# Mutating a minibinder against a DUF3168 domain-containing protein

The target is a DUF3168 domain-containing protein from Weeksellaceae.

Target sequence: MYDIFDATEMLYKALDIPEVTNAISGELCNGGRPLNSQKEDIVVNTITITTSFKPQLATSNINIHVKDIEVGNPNTKRLKEISRIVRKVFESNQFLGKSVYISDLGILQEQEQKEHYINLRIQWRIYDTKEN

Starting binder sequence: SNDDDGEKIKLTEDDFEKINDKLTKAEEKYEKKFGWDKDKSKKAKKAYKLLNRLEQLLFKIAEAVLDGKEASIKDVEEFYKVLKKVEKLVQ

All interfaces here are computer models, and the effects on binding are predicted from them rather than measured.

## Round 1: F16V

If you tried F16V in the binder, what would you anticipate for binding?

A large predicted improvement, so the mutation joins the baseline, the best design so far. Phe16, in the binder's first helix, touches target Phe53 and Leu57. The smaller Val16 reaches only Phe53, and binder Thr24 and Leu66 lose contact with target Tyr127 and Phe53, respectively. These losses do not explain the gain, though the aromatic ring may have crowded this hydrophobic patch.

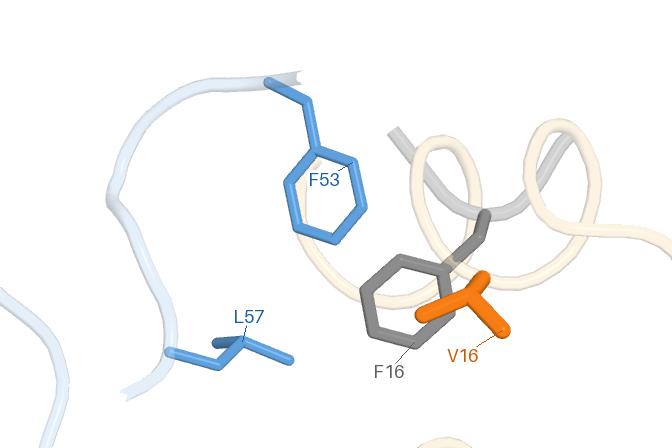
F16V beside target Phe53 and Leu57, with the old side chain gray, the new one orange and target residues blue. Only one of the repeated predictions is pictured each time, with dashes for its possible hydrogen bonds; the text follows the consensus of the predictions, so the two can differ.

## Round 2: L23A

How would binding shift if the binder took on L23A?

It is predicted to weaken greatly, and the baseline keeps leucine. Leu23, in the first helix, rests against target Arg125, which alanine hardly reaches. New contacts with target Ser99 and a salt bridge to target Lys98 do not compensate. Leucine probably helps by covering the nonpolar stretch of the arginine side chain.

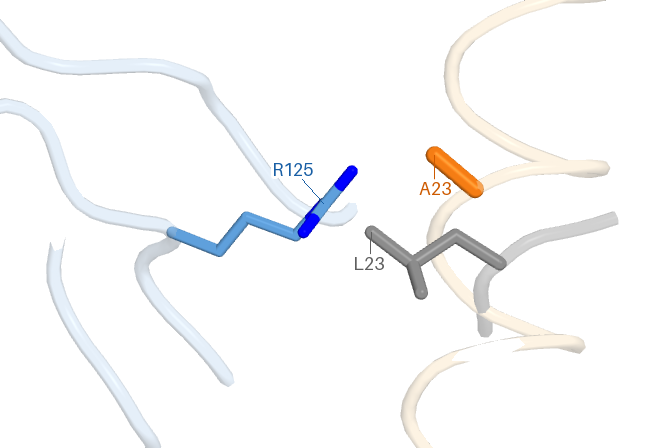
L23A beside target Arg125.

## Round 3: E55T

In which direction does E55T shift affinity?

Sharply upward in the prediction, and the mutation is carried forward. In the binder's second helix, Glu55 forms a salt bridge with target Lys98 and lies against Arg125. Thr55 instead hydrogen-bonds to target Ser99 and contacts Val100 and Tyr101, while binder Glu27 gains hydrogen bonds to that same serine. A short polar side chain appears to suit this stretch better than a long charged one.

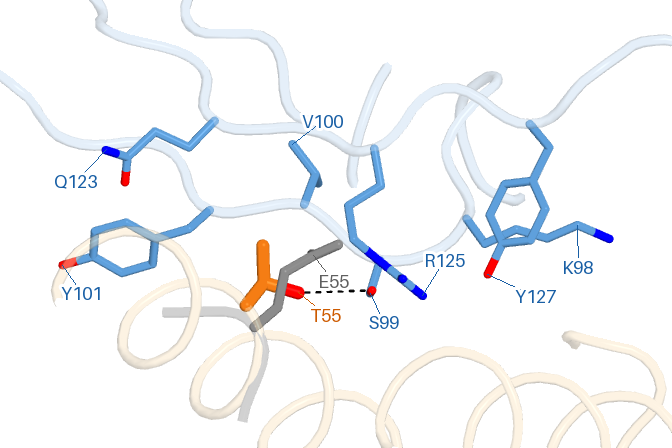
E55T with target Lys98, Ser99, Val100, Tyr101 and Arg125.

## Round 4: F59Y

Does F59Y represent an improvement in binding?

No, it is a large predicted regression, and phenylalanine stays. From the second helix, Phe59 nestles against target strand residues Leu57, Ala58, Gln123 and Trp124. Tyrosine keeps most of that packing and hydrogen-bonds to the backbone of Ala58 and Trp124. Those bonds may not repay the cost of removing a hydroxyl from water and fitting it into this site.

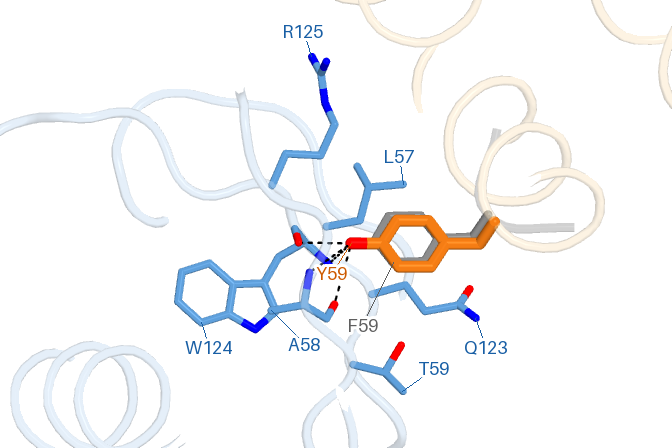
F59Y among target Leu57, Ala58, Gln123 and Trp124.

## Round 5: E17Q

What would you anticipate for binding with E17Q?

A predicted improvement, which enters the baseline. Like the glutamate it replaces in the first helix, Gln17 leans on target Phe53, but it also hydrogen-bonds to the backbone of target Lys54. Binder Asn20 now bonds to that backbone too, and binder Leu66 regains target Phe53. An amide can donate a hydrogen bond where a carboxylate cannot, which plausibly suits this loop.

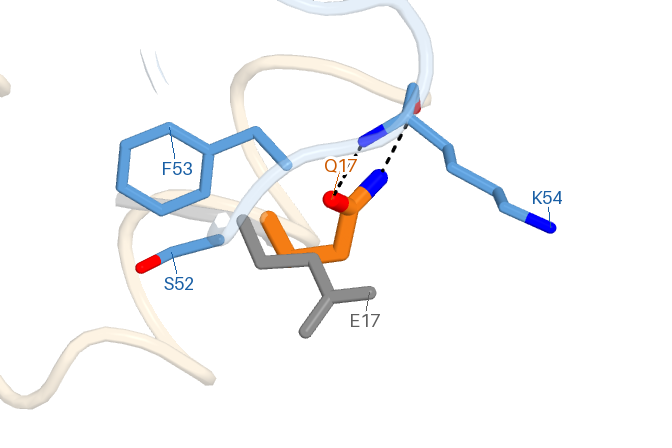
E17Q beside target Ser52, Phe53 and Lys54.

## Round 6: E27F

How would binding respond to E27F?

It is expected to weaken, so the baseline stands. Glu27, in the first helix, touches target Lys98, hydrogen-bonds to Ser99 and Tyr127, and forms a salt bridge with Arg125. Phenylalanine merely lies against Lys98 and Ser99. Its ring apparently cannot make up for the lost polar network.

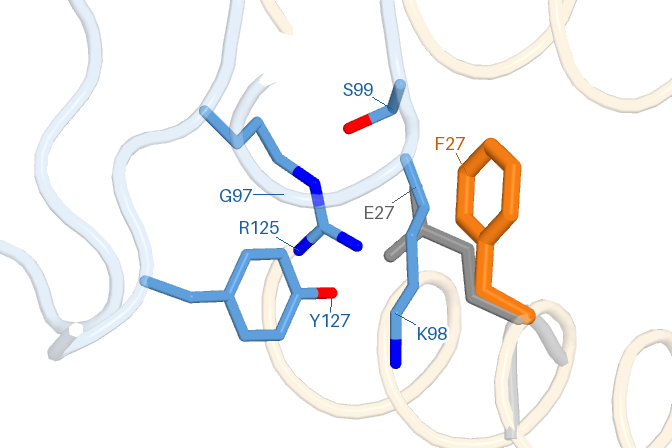
E27F among target Lys98, Ser99, Arg125 and Tyr127.

## Round 7: Q17L

Which way does Q17L move affinity?

Predicted affinity drops steeply, and glutamine is retained. Binder Leu17 still meets target Phe53, but neither it nor binder Asn20 hydrogen-bonds to the backbone of target Lys54. Glutamate, glutamine and leucine all touch the ring, so the backbone bonding is probably what sets glutamine apart.

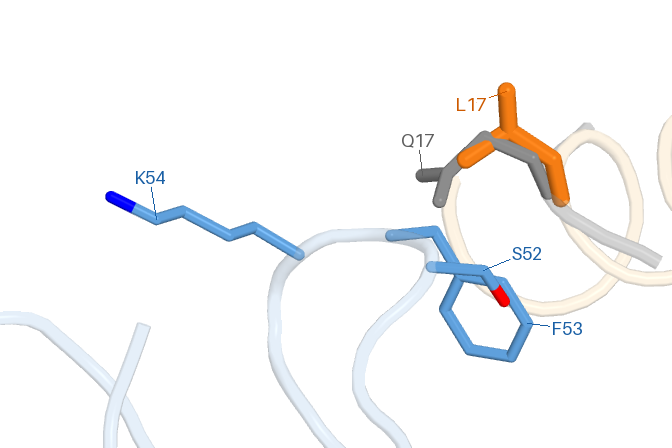
Q17L beside target Ser52, Phe53 and Lys54.

## Round 8: L66F

Is the L66F variant an improvement?

No, modelled binding declines, and leucine stays. Leu66, in the second helix, contacts target Phe53, while phenylalanine reaches target Thr50 as well. However, binder Glu13 loses its hydrogen bond to target Ser52, and binder Glu31 its salt bridge to target Lys98. The larger ring may nudge the binder into a poorer fit.

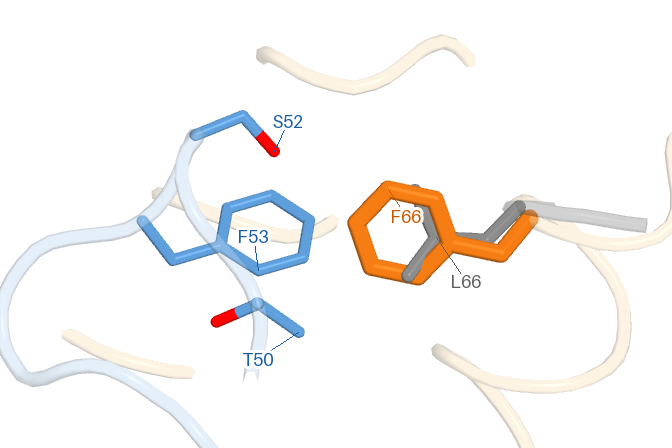
L66F near target Thr50, Ser52 and Phe53.

## Round 9: T24E

If you tried T24E, what outcome would you expect?

A decline in predicted binding, leaving the baseline unchanged. Thr24, in the first helix, hydrogen-bonds to target Arg125. Glutamate engages target Tyr127 instead of pairing with the arginine. Binder Asn20 also bonds to that tyrosine and gives up its hydrogen bonds to the backbone of target Lys54 and Pro55, suggesting that the longer side chain disturbs its neighbour.

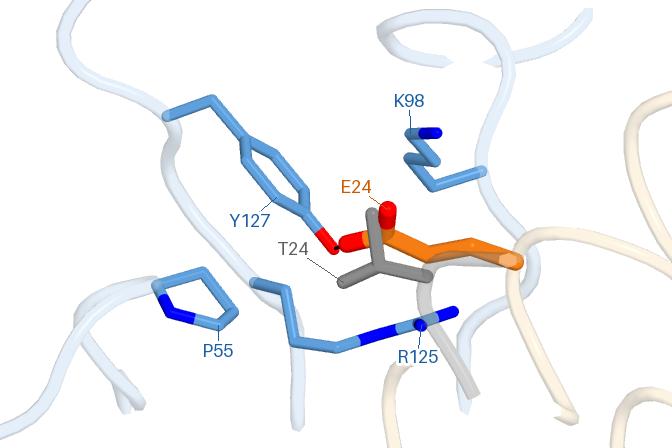
T24E with target Pro55, Arg125 and Tyr127.

## Round 10: L66N

How would binding change if the binder took on L66N?

It is predicted to weaken, and the mutation is dropped. Binder Asn66 still touches target Phe53, but binder Gln17 loses that ring and binder Glu13 loses its bond to target Ser52. With both a polar amide and a bulky aromatic faring worse, this position seems to prefer a medium-sized aliphatic side chain.

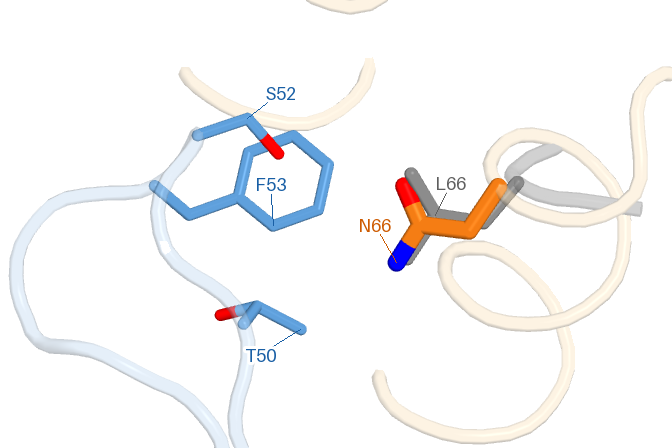
L66N near target Thr50, Ser52 and Phe53.

## Round 11: E27D

In which direction does E27D shift affinity?

In neither: computed affinity is about the same, and the baseline keeps glutamate. Binder Asp27 preserves the salt bridge to target Arg125 and the hydrogen bonds to Ser99, while losing the bond to Tyr127. Set beside E27F, this suggests that the carboxylate matters more than its exact reach.

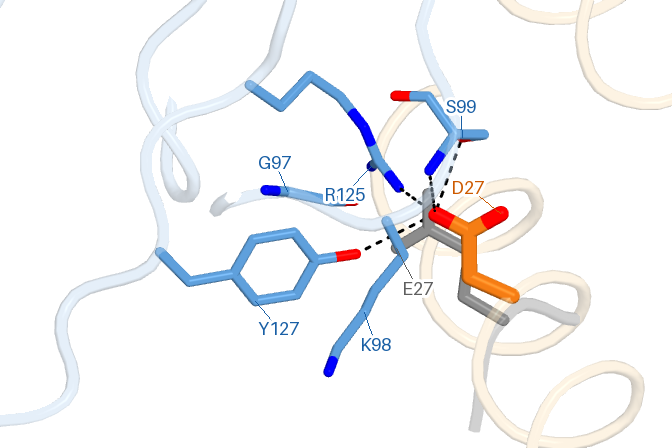
E27D among target Lys98, Ser99, Arg125 and Tyr127.

## Round 12: K38L

Does K38L improve binding?

No, predicted binding is neither better nor worse, so lysine remains. Lys38 sits in a binder loop and touches target Glu91 without forming a salt bridge. Leucine makes the same contact, although binder Glu31 loses its pairing with target Lys98. The positive charge at position 38 appears dispensable.

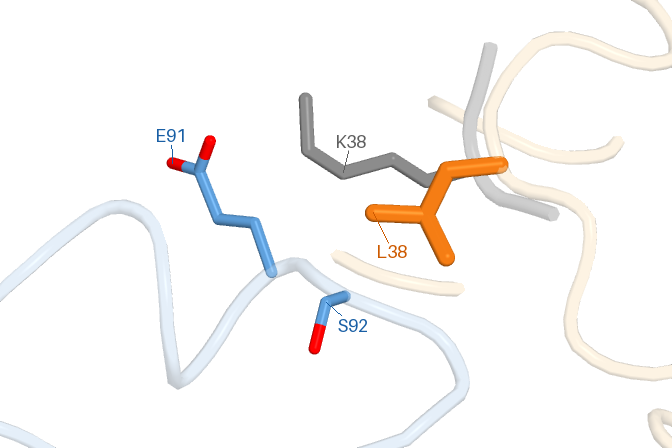
K38L beside target Glu91 and Ser92.

## Round 13: Y48I

What would you anticipate from Y48I?

Essentially no change in predicted binding, and none to the baseline. Tyr48, in the second helix, hydrogen-bonds to the backbone of target Phe90 and rests against Glu91. Isoleucine gives up these contacts and only grazes target Lys98. The tyrosine's interactions with this target helix therefore seem to contribute little.

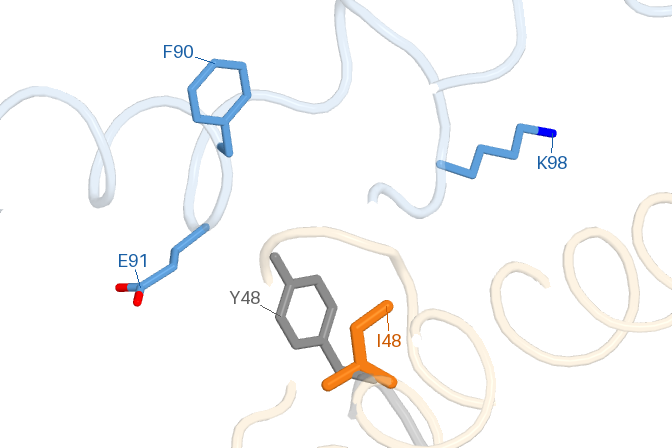
Y48I with target Phe90, Glu91 and Lys98.

## Round 14: F59D

How would binding shift with F59D?

It is expected to weaken greatly, and Phe59 stays in the binder. Aspartate touches target Leu57 and hydrogen-bonds to Gln123, but loses Ala58 and Trp124. Binder Asn20 also loses its backbone hydrogen bond to target Arg125. Together with F59Y, this points to a site that favors a nonpolar ring over added hydrogen bonds.

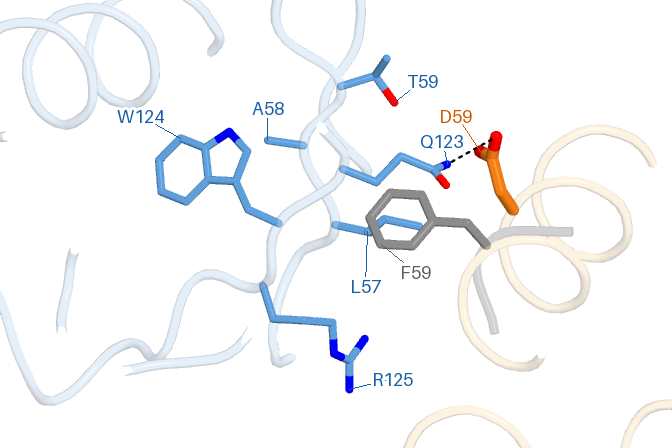
F59D among target Leu57, Ala58, Gln123 and Trp124.

## Round 15: E13K

Which way does E13K move affinity?

Neither way to any real degree in the prediction, so the baseline holds. Glu13, in the first helix, hydrogen-bonds to target Ser52, whereas lysine only brushes Ser52 and Phe53. Tolerance of a full charge reversal suggests that this bond is worth little, perhaps because water can replace it.

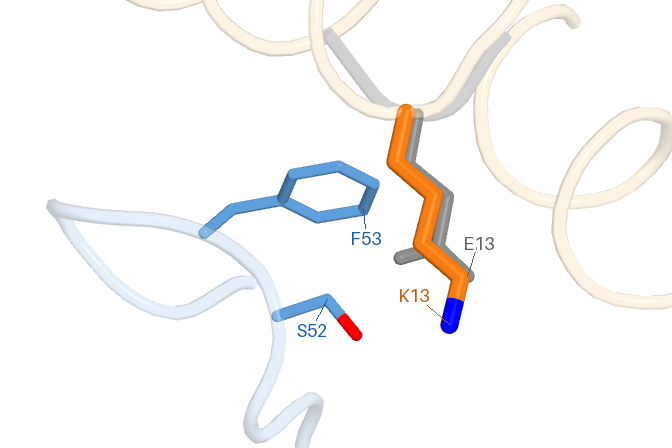
E13K beside target Ser52 and Phe53.

## Round 16: Y48S

Does the Y48S variant represent an improvement?

No, modelled binding stays level, and the mutation is not kept. Binder Ser48 loses the tyrosine's contacts with target Phe90 and Glu91 and finds no lasting partner. As with isoleucine, removing the ring costs little, reinforcing the inference that this position is peripheral.

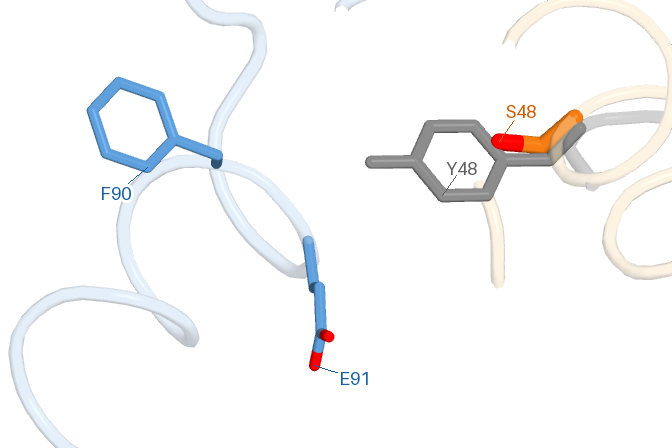
Y48S with target Phe90 and Glu91.

## Round 17: K38R

If you tried K38R, what would happen to binding?

Essentially nothing is predicted to change, and the baseline keeps lysine. Binder Arg38 maintains the contact with target Glu91 and adds a salt bridge to it. Lysine, leucine and arginine all fare alike in this loop, possibly because pairing charges here gains about as much as it costs in hydration and flexibility.

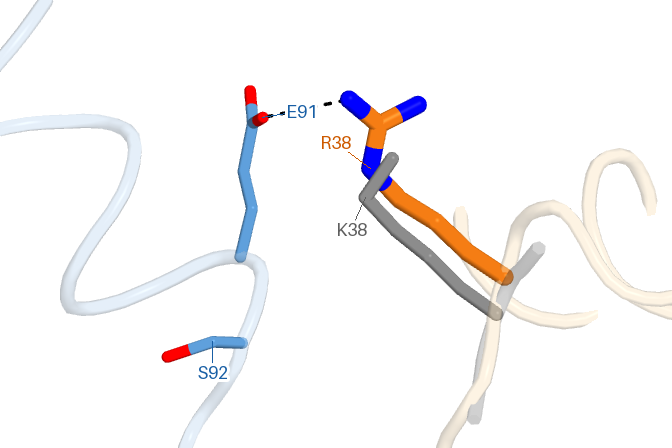
K38R beside target Glu91 and Ser92.

## Round 18: E31N

How would binding respond to E31N?

It is not expected to shift, so glutamate stays. Glu31, in the first helix, forms a salt bridge with target Lys98, while asparagine has no persistent contact with the target. Binder Tyr30 and Asp37 meanwhile gain hydrogen bonds to target Gln94. Either the salt bridge adds little or these new contacts offset its loss.

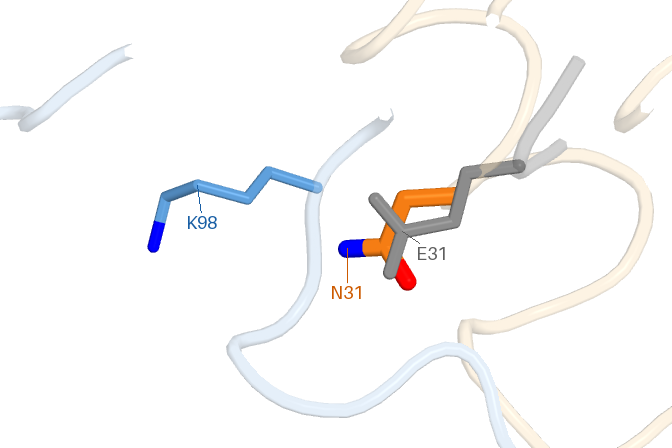
E31N beside target Lys98.

## Round 19: A62W

In which direction does A62W shift affinity?

Far downward in the prediction, and alanine is retained. Ala62, in the second helix, lightly meets target Phe53 and Leu57. Tryptophan presses against these and target Thr50, while binder Leu66 loses its contact with Phe53. The bulky indole probably overfills the patch, echoing the preference for a smaller residue at binder position 16.

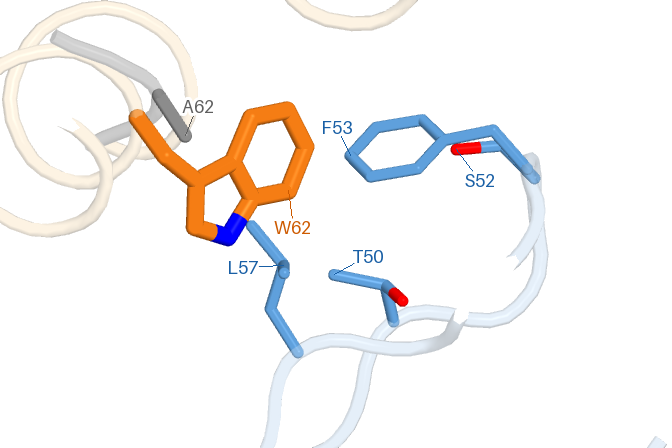
A62W among target Thr50, Phe53 and Leu57.

## What this target wants from a binder

The best design overall is F16V/E17Q/E55T, which has a confidently modelled interface and is predicted to bind far better than the start.

Final sequence: SNDDDGEKIKLTEDDVQKINDKLTKAEEKYEKKFGWDKDKSKKAKKAYKLLNRLTQLLFKIAEAVLDGKEASIKDVEEFYKVLKKVEKLVQ

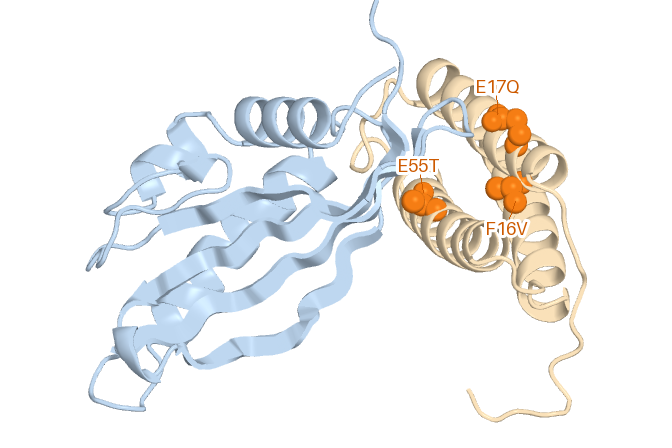
The final complex, with the target pale blue, the binder pale orange and the F16V/E17Q/E55T side chains as orange spheres.

Around target Phe53 and Leu57, the predictions favor modestly sized nonpolar side chains on the binder: Val16, Ala62 and Leu66. Against the target strands bearing Ala58, Gln123 and Trp124, they favor the plain aromatic ring of binder Phe59.

The preferred polar contacts are specific. Binder Gln17 bonds to the backbone of target Lys54, and the short binder Thr55 to target Ser99. Target Arg125 is best served by hydrophobic cover from binder Leu23, a hydrogen bond from Thr24 and either acidic residue at position 27. Binder positions 13, 31, 38 and 48 tolerate the mutations tried, without gaining from them.

The predictions argue against aromatic bulk at binder positions 16, 62 and 66, added polarity at 59 or 66, and hydrophobic replacements at 17 or 27. They also disfavor trimming position 23 to alanine or placing glutamate at 24 or 55.